Student: I want to learn what makes a binder better against proline iminopeptidase, an enzyme that clips proline from the start of peptides. Here are the two chains.
Target, possibly one domain of the enzyme: MGYYIQVESEVKLFVEDLNPQSNDVIVFLHGWPGSHKLFEYQFNCLPKMGYRCIGIDQRGFGQSDKPVTGYDYDRLADDVSAVLCALDLDHVTLLGHSTGGAIAVRYMARYHQERVSRLVLCAAAAPSLIRRSYFPYGQTKETVEKIIQDTYEDRPNMLRGFGNLFFYQHITEAFSDWFFQLGLQAAGWATAEIAKTWLLEEELFEDLKRIHAPTLILHGIHDQVCYFPLAKAQQHAITNSILIPFRDSGHGLFYEEKDKFNQELMTFICGNNEAI
Starting minibinder: MLLRIVGALMGIEFPFGDEEEEEEFEEELEEKLEEKFGDDWEVFLEVGEEILEEDEDLSFSELQDELLEAFDEYDLDFDEFYDVMWEVVNEFFE

Here is the predicted structure of the unmutated complex.
Amino acid sequence: MGYYIQVESEVKLFVEDLNPQSNDVIVFLHGWPGSHKLFEYQFNCLPKMGYRCIGIDQRGFGQSDKPVTGYDYDRLADDVSAVLCALDLDHVTLLGHSTGGAIAVRYMARYHQERVSRLVLCAAAAPSLIRRSYFPYGQTKETVEKIIQDTYEDRPNMLRGFGNLFFYQHITEAFSDWFFQLGLQAAGWATAEIAKTWLLEEELFEDLKRIHAPTLILHGIHDQVCYFPLAKAQQHAITNSILIPFRDSGHGLFYEEKDKFNQELMTFICGNNEAI
Amino acid sequence: MLLRIVGALMGIEFPFGDEEEEEEFEEELEEKLEEKFGDDWEVFLEVGEEILEEDEDLSFSELQDELLEAFDEYDLDFDEFYDVMWEVVNEFFE
Repeated sequence: MGYYIQVESEVKLFVEDLNPQSNDVIVFLHGWPGSHKLFEYQFNCLPKMGYRCIGIDQRGFGQSDKPVTGYDYDRLADDVSAVLCALDLDHVTLLGHSTGGAIAVRYMARYHQERVSRLVLCAAAAPSLIRRSYFPYGQTKETVEKIIQDTYEDRPNMLRGFGNLFFYQHITEAFSDWFFQLGLQAAGWATAEIAKTWLLEEELFEDLKRIHAPTLILHGIHDQVCYFPLAKAQQHAITNSILIPFRDSGHGLFYEEKDKFNQELMTFICGNNEAI
Repeated sequence: MLLRIVGALMGIEFPFGDEEEEEEFEEELEEKLEEKFGDDWEVFLEVGEEILEEDEDLSFSELQDELLEAFDEYDLDFDEFYDVMWEVVNEFFE
């Protein structure tokens, strides 16, 4: 059941809310340049297993409003807080994929883990999507700058190229076209502004160290967007974490190894139940 | 060649601008990998060198995928490999 939540005076986010009677809540934050629909294979399974699954379309993406500003991690985390508050949610599992993982990390640090009992980082773009003089892992600055340039010049072509990096396993032409259409639904300026945030943001390194909640880190070893060492950096910084590598996945592990992904997620939630 | 193989396995391009610094890093890396994994690592390294000799123009992504597939065929513990690499890289680059 889909509805809108106002997160700023002129910005509303679309929320997909499945099995709303359950108290076992998972909140899903999608990556760039997708929408909550990326989690179709979780939504096909987890509500039937008794979980309330809440997918948030980030500002600029999916069915949410597409303001021209507000693509820094502070604002994106404030949006998450506004949704959790509006729904009066507490003790949730917060799951973030890619950029959605970076947003989840910022949320945990900025809001002192309020309302969140468990964190799940899936191919998360933290502590840094790009390599830096003090962090040799990740994409080059030049690669991201080209994505920004191509977004302004021919975003559909950029999205096709990005789709080729996203999955390690074979995907059908129909699936590839569907994934491409999700990216087209995003605003061009949101696409570019998020990429600029990847270049500018350095506080995620310290944010990770502030996370104390039980944390599950799921990462494909063939990931060509967020290279696997980022998961090792997350594991090193978050004392209460478990890293599970996905040996047959790239960046789209929630699809490529969907049964393992769903099982590991359920096992983690069951093993880390915070009963009131 | 070593740095290219290891870099592809880890998804990292090593930013050396100094041949002496690069050689020092390579020597430490090879020593640690040989100490931990012994002959199994040396056999894998030969396979990696054959892959590079056969197709010098592999993209970073293509090389990474081939090396990771070959890695699965050898008796090397993936998590231990990344721990060794993590230690060496972080100590060297701060």
How does the starting design sit?

Tutor: It uses one loop and two helices. In the loop, binder Ile12 rests on target Tyr137, and the backbone of binder Glu13 hydrogen-bonds to target Arg131. On helix 4, binder Ser61 hydrogen-bonds to target Gln224, Leu68 covers target Ile221 and His222, and Asp72 forms a salt bridge with target Arg247. On helix 5, binder Phe78, Tyr82, Trp86, Val89 and Phe93 line a largely greasy strip, while Asp83 pairs with target Lys232. Keep in mind that the poses and the rankings alike are a structure prediction model's opinion; nothing here is measured in a lab.

Student: Start with helix 5. What about p.Trp86Phe?

Tutor: Binder Trp86 lies against target Tyr137, Lys232, Ala233 and His236. The predicted effect of swapping it is positive, so this mutant becomes the working design. Phe86 keeps all four contacts and adds target Pro229. Perhaps a smaller aromatic ring simply fits this pocket better.

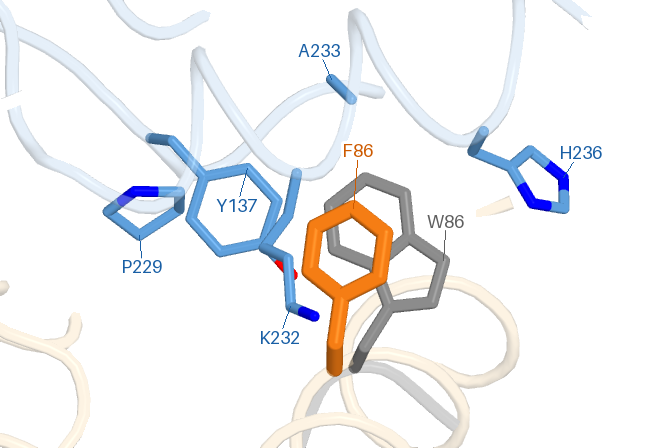
The mutation p.Trp86Phe, with the old side chain gray, the new one orange and target Tyr137, Pro229, Lys232, Ala233 and His236 blue. The close-ups each come from a single predicted structure, whose polar contacts are dashed; the text goes by what most predictions agree on, which may be fewer bonds.

Student: Now the loop: p.Ile12Leu. Both are greasy and equal in size, so does it matter?

Tutor: In the working design, binder Ile12 touches target Tyr137, Tyr227 and Pro229. The leucine mutant is a poorer predicted binder, and the working design stays. Leu12 holds Tyr137 and Pro229 but loses Tyr227. Other binder residues gain contacts, including Met10 on target Pro229, yet these don't make up for it. The side chain's shape, rather than its greasiness, may be what counts.

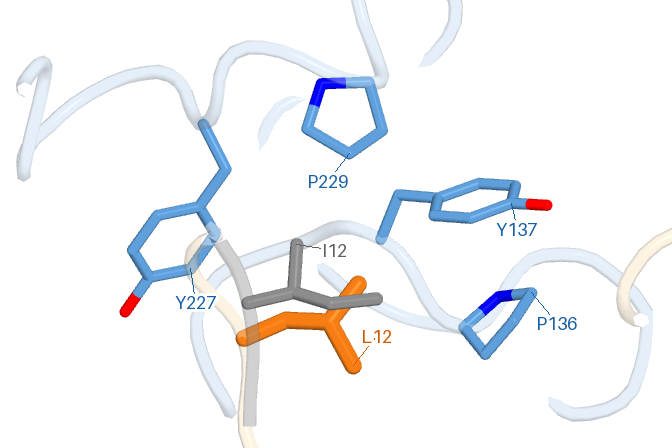
The mutation p.Ile12Leu beside target Pro136, Tyr137, Tyr227 and Pro229.

Student: Next, a pair: p.Pro15Glu in the loop and p.Tyr82Ile on helix 5.

Tutor: Binder Pro15 leans on target Arg131, and binder Tyr82 covers target Phe228 and Lys232. Together, the mutations are predicted to diminish binding, so they are dropped. Glu15 finds no steady partner. Ile82 still reaches Phe228 and Lys232, but without an aromatic ring, which may weaken that patch. Binder Ile12 also loses Tyr227 and Pro229, and the pair can't tell us which mutation is to blame.

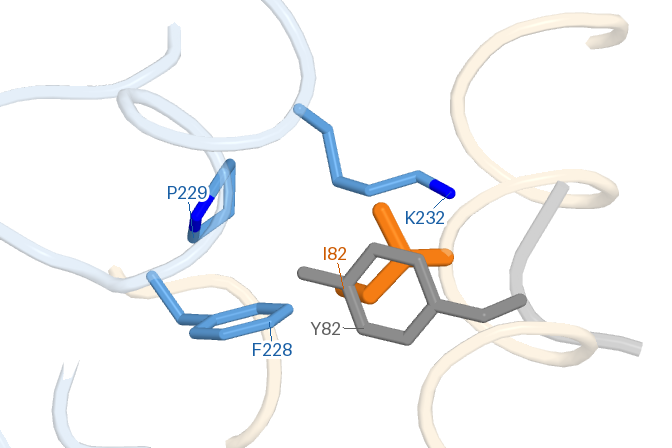
The mutation p.Tyr82Ile beside target Phe228, Pro229 and Lys232.

Student: Suppose p.Pro15Glu comes with p.Asp65Glu on helix 4 instead?

Tutor: Pro15 again starts on target Arg131, while binder Asp65 hydrogen-bonds to target Tyr168 and His222. This mutant is predicted to be harmless, no more: it ranks about level, and the working design is unchanged. Glu15 now forms a salt bridge with Arg131, as opposite charges can, but Glu65 keeps only the bond to Tyr168. A gain and a loss may be cancelling out.

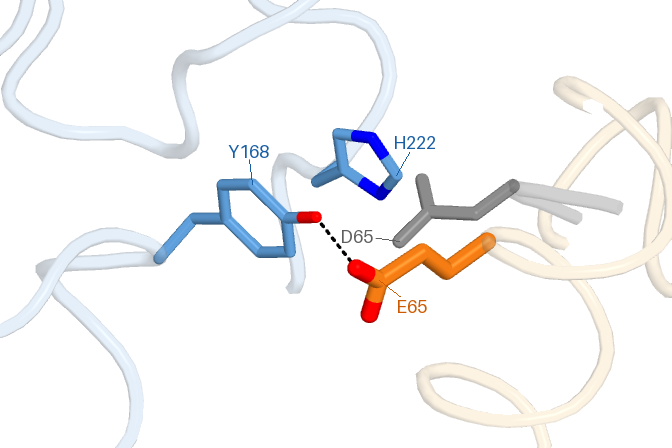
The mutation p.Asp65Glu beside target Tyr168 and His222.

Student: Here is a bigger set: p.Ile12Val, p.Pro15Glu, p.Phe60Glu and p.Val89Thr.

Tutor: Ile12 and Pro15 have the contacts already described, binder Phe60 only grazes target Gln224, and binder Val89 sits on target Tyr137. The calculation is indifferent, so nothing is carried forward. Val12 keeps all three of isoleucine's contacts, Glu15 pairs with Arg131, and Glu60 still only grazes Gln224. Thr89 adds a hydrogen bond to Tyr137, but binder Asn90 loses its own bond to that same residue. That trade may help explain the level result.

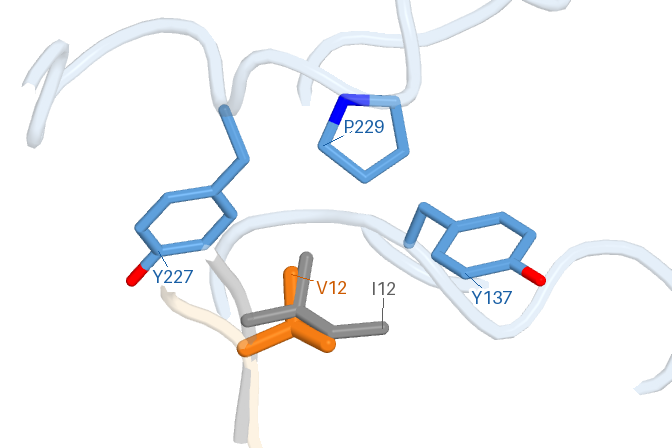
The mutation p.Ile12Val beside target Tyr137, Tyr227 and Pro229.

Student: And p.Leu68Lys, p.Asp72Leu, p.Phe86Met and p.Phe93Leu, all at once?

Tutor: Those positions cover target Ile221 (Leu68), pair with target Arg247 (Asp72), fill the pocket around target Tyr137 and His236 (Phe86) and touch target Pro136 (Phe93). The set is strongly disfavored by the calculation and is rejected. The model can't place this mutant reliably, so there are no new contacts to read. Losing a charge partner and two aromatic rings together could plausibly do this, but no single mutation can be blamed.

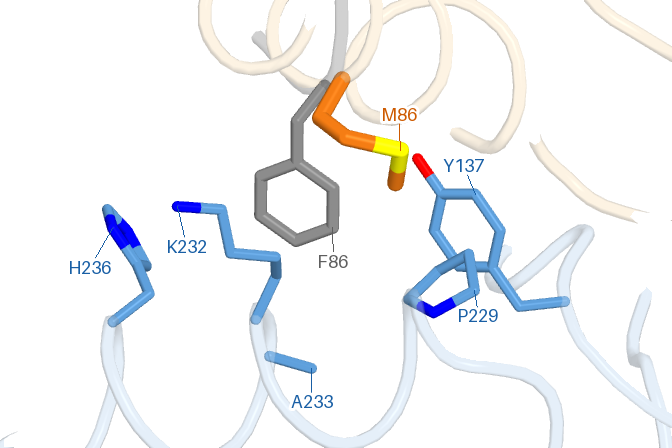
The mutation p.Phe86Met, laid onto the earlier design's pose, beside target Tyr137, Pro229, Lys232, Ala233 and His236.

Student: Back to one change: p.Pro15Lys. Lysine would face an arginine.

Tutor: It would, since binder Pro15 rests on target Arg131. Even so, the mutation is predicted to make almost no difference, and the working design stands. Lys15 only brushes Arg131. Two positive charges have no reason to pair, but this spot seems to carry little weight.

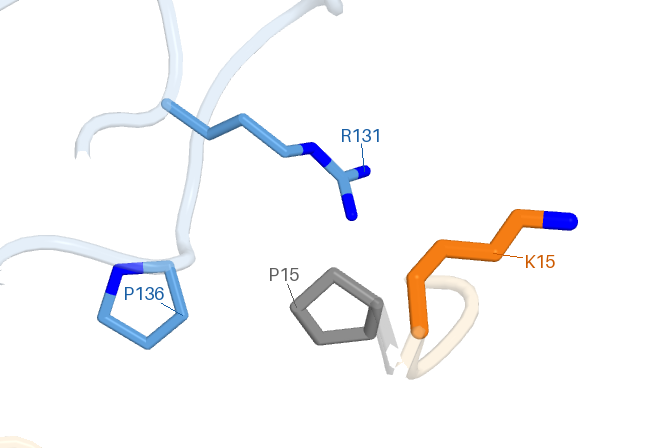
The mutation p.Pro15Lys beside target Arg131 and Pro136.

Student: What if p.Glu13Pro joins p.Pro15Glu?

Tutor: In the working design, binder Glu13 has no steady contact, and Pro15 has Arg131. The pair is predicted to boost binding and becomes the new working design. Pro13 now rests on target Tyr227, and binder Phe60 settles on target Gln224, while Glu15 merely grazes Arg131. A nonpolar residue may suit Tyr227 better than a charged one, though the two mutations were not separated.

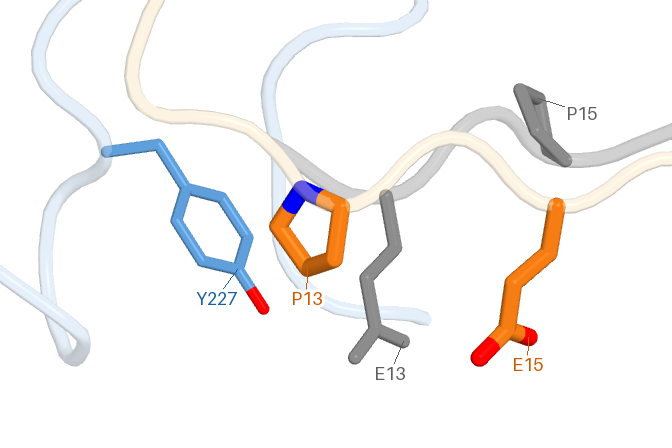
The mutations p.Glu13Pro and p.Pro15Glu, with the old binder laid onto the new pose, beside target Tyr227.

Student: Try trimming the loop with p.Ile12Ala, plus p.Glu87Asp on helix 5.

Tutor: Ile12 touches target Tyr137, Tyr227 and Pro229; binder Glu87 touches nothing steadily. This mutant is a poorer predicted binder, so both mutations are left out. Ala12 keeps Tyr227 and Pro229 but is too small to hold Tyr137, and Phe60 loses Gln224. Asp87 is as idle as Glu87, which makes the smaller residue at 12 the likelier cause, though not a proven one.

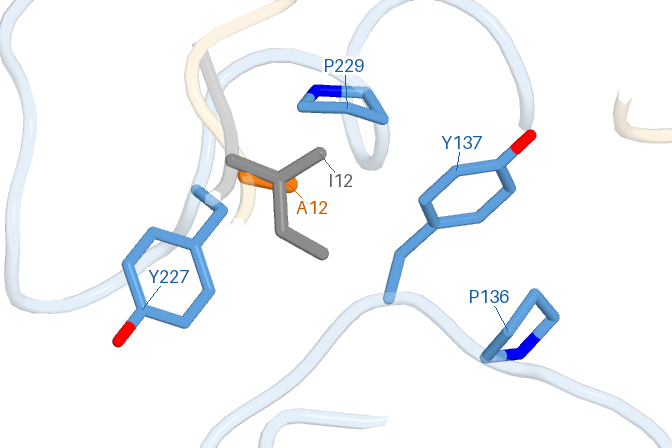
The mutation p.Ile12Ala beside target Pro136, Tyr137, Tyr227 and Pro229.

Student: And p.Asp72Glu, which keeps the charge?

Tutor: Binder Asp72 holds a salt bridge with target Arg247. The swap is predicted to be neutral, and the working design remains. Glu72 makes the same salt bridge, so the charge probably matters more than the side chain's length. Phe60 loses Gln224 here without visible cost.

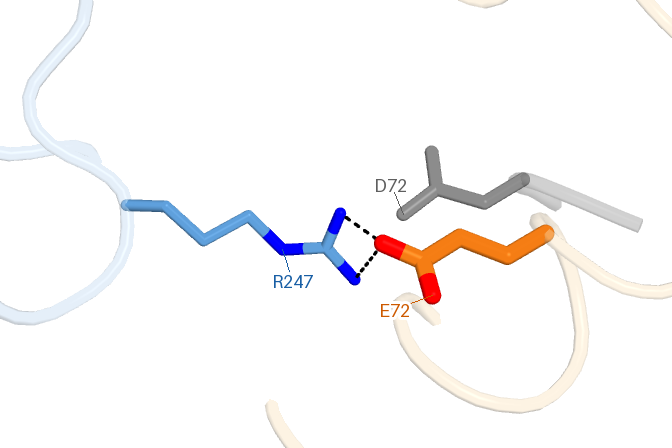
The mutation p.Asp72Glu beside target Arg247.

Student: Could p.Phe86Val work, being greasy but smaller still?

Tutor: Phe86 lies among target Tyr137, Lys232, Ala233 and His236. The predicted effect is strongly negative, and the mutation is discarded. The model finds no dependable placement for this mutant. Valine has no aromatic ring and much less bulk, so it may leave the pocket underfilled.

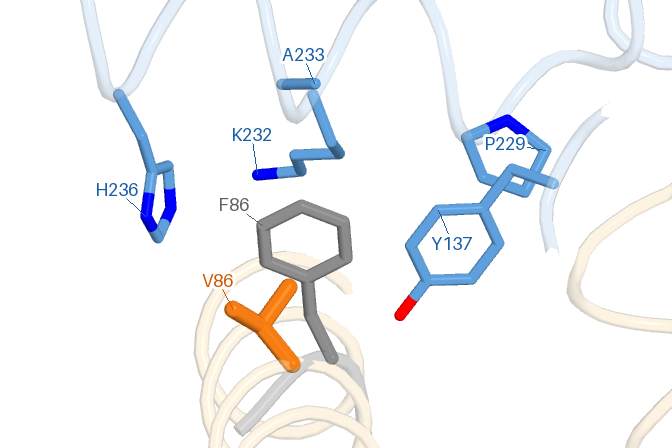
The mutation p.Phe86Val, laid onto the earlier design's pose, beside target Tyr137, Pro229, Lys232, Ala233 and His236.

Student: If Pro13 rests on a tyrosine, would p.Pro13Trp cover it better?

Tutor: Pro13's one contact is target Tyr227. Tryptophan is predicted to be very harmful there, so proline stays. Trp13 misses Tyr227 and only skims target Arg131. It is probably too bulky for the space.

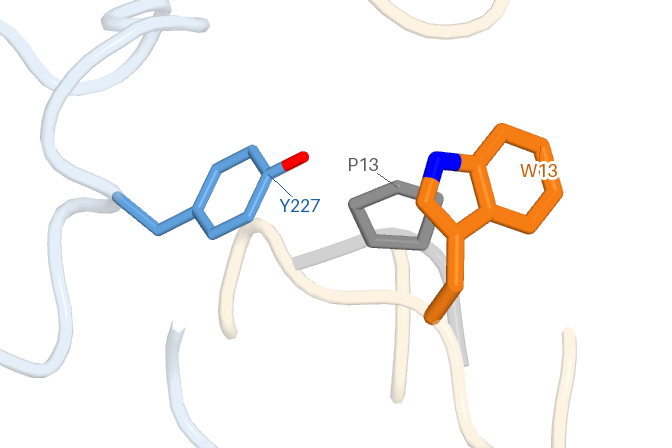
The mutation p.Pro13Trp beside target Tyr227.

Student: Next come p.Ile12Leu, p.Glu15Gln, p.Ser61Phe and p.Asn90Met together.

Tutor: Ile12 has its three contacts, Glu15 grazes target Arg131, Ser61 grazes target Tyr168 and His222, and Asn90 hydrogen-bonds to target Tyr137. As a group they are predicted to be badly harmful, and none is kept. Leu12 holds only Tyr137, Gln15 grazes Arg131 and Thr140, Phe61 takes over Gln224 as Phe60 lets go, and Met90 touches Tyr137 without the hydrogen bond. Losing that polar link may contribute, but the blame can't be divided.

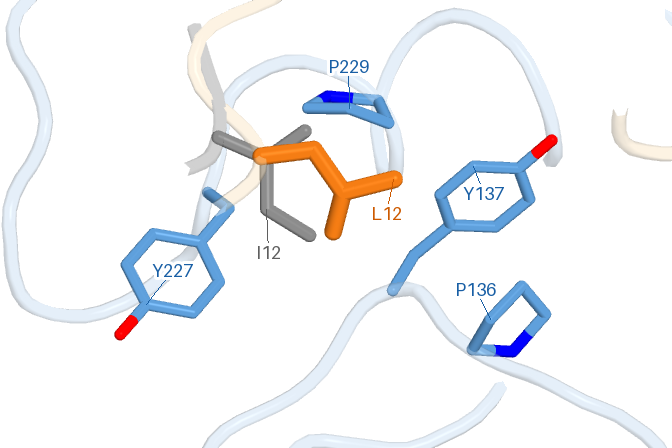
The mutation p.Ile12Leu, from the four-mutation set, beside target Pro136, Tyr137, Tyr227 and Pro229.

Student: Then p.Pro13Gly, going small rather than large?

Tutor: Again the contact at stake is target Tyr227. Glycine is a far poorer predicted binder, so the working design holds. Its backbone hydrogen-bonds to target Arg131 and binder Met10 gains Tyr137, but Tyr227 is lost, as is Phe60's hold on Gln224. With no side chain, glycine has little to offer Tyr227.

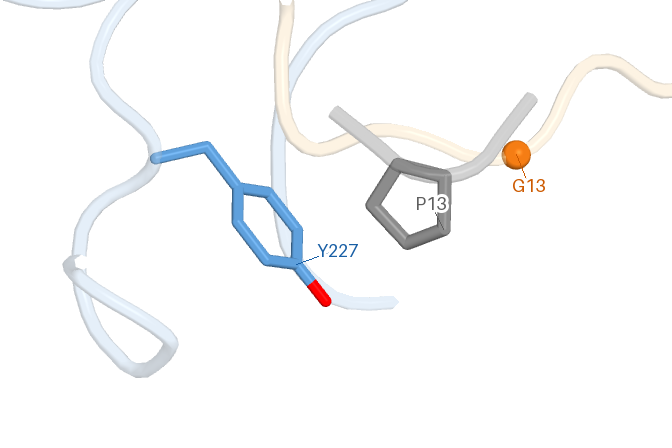
The mutation p.Pro13Gly beside target Tyr227.

Student: Now p.Ile12Ala returns, with p.Glu34Gln, p.Ser61Pro and p.Asn90Thr.

Tutor: Ile12 and Asn90 have the contacts just described, Ser61 grazes Tyr168 and His222, and binder Glu34 touches nothing. This mutant is favored by the calculation and becomes the working design. Ala12 again gives up Tyr137, but Met10 now covers it. Pro61 rests on Gln224, and Thr90 bonds to Tyr137 through both side chain and backbone. Those gains may outweigh the trimmed residue, though the set doesn't show which mutation matters.

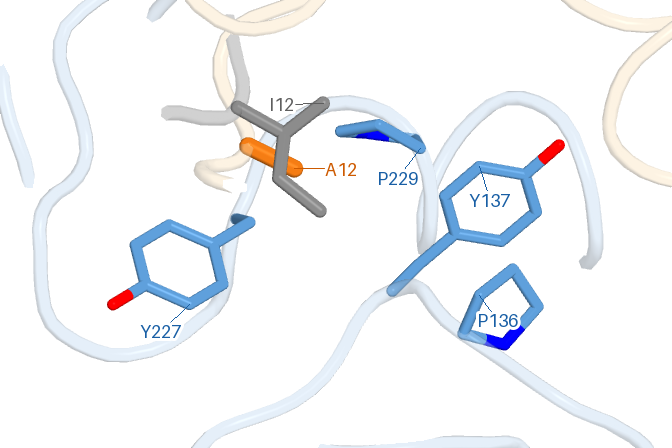
The mutation p.Ile12Ala, from the four-mutation set, beside target Pro136, Tyr137, Tyr227 and Pro229.

Student: So which design finishes on top?

Tutor: That last mutant, which is predicted to be far better than the starting design.
Final design: MLLRIVGALMGAPFEFGDEEEEEEFEEELEEKLQEKFGDDWEVFLEVGEEILEEDEDLSFPELQDELLEAFDEYDLDFDEFYDVMFEVVTEFFE

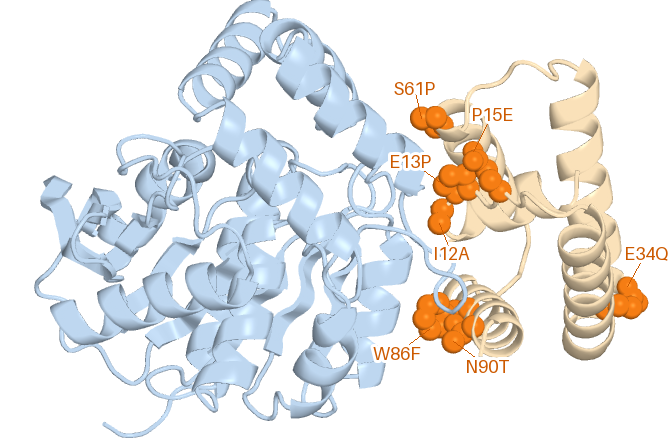
The whole final complex, target pale blue and binder pale orange, with side chains that differ from the start shown as orange spheres.

Student: What does this target want from a binder, then?

Tutor: The predictions favor an aromatic residue at binder position 86, in the pocket of target Tyr137, Pro229, Lys232, Ala233 and His236. Phenylalanine beats tryptophan, valine fails badly, and methionine appears only in a failed group.

At 13, they favor proline against target Tyr227; glycine and tryptophan both fare far worse. Position 12 wants a modest greasy residue. Leucine does poorly alone, valine is tolerated within a set, and alanine succeeds only in company that includes new contacts to Tyr137 and Gln224.

At 90, a small polar residue that bonds to target Tyr137 looks sensible, and at 82 an aromatic one over Phe228 and Lys232, but both lessons rest on grouped mutations. Keep an acid at 83 for target Lys232, a contact present at the start and the end. At 72, either acid can pair with target Arg247, though that bridge is not among the final design's confident contacts. Position 15 is forgiving: proline, glutamate and lysine all pass.

Above all, avoid emptying the pocket at 86, crowding or stripping position 13, and changing several contact residues at once if you want to know which one mattered.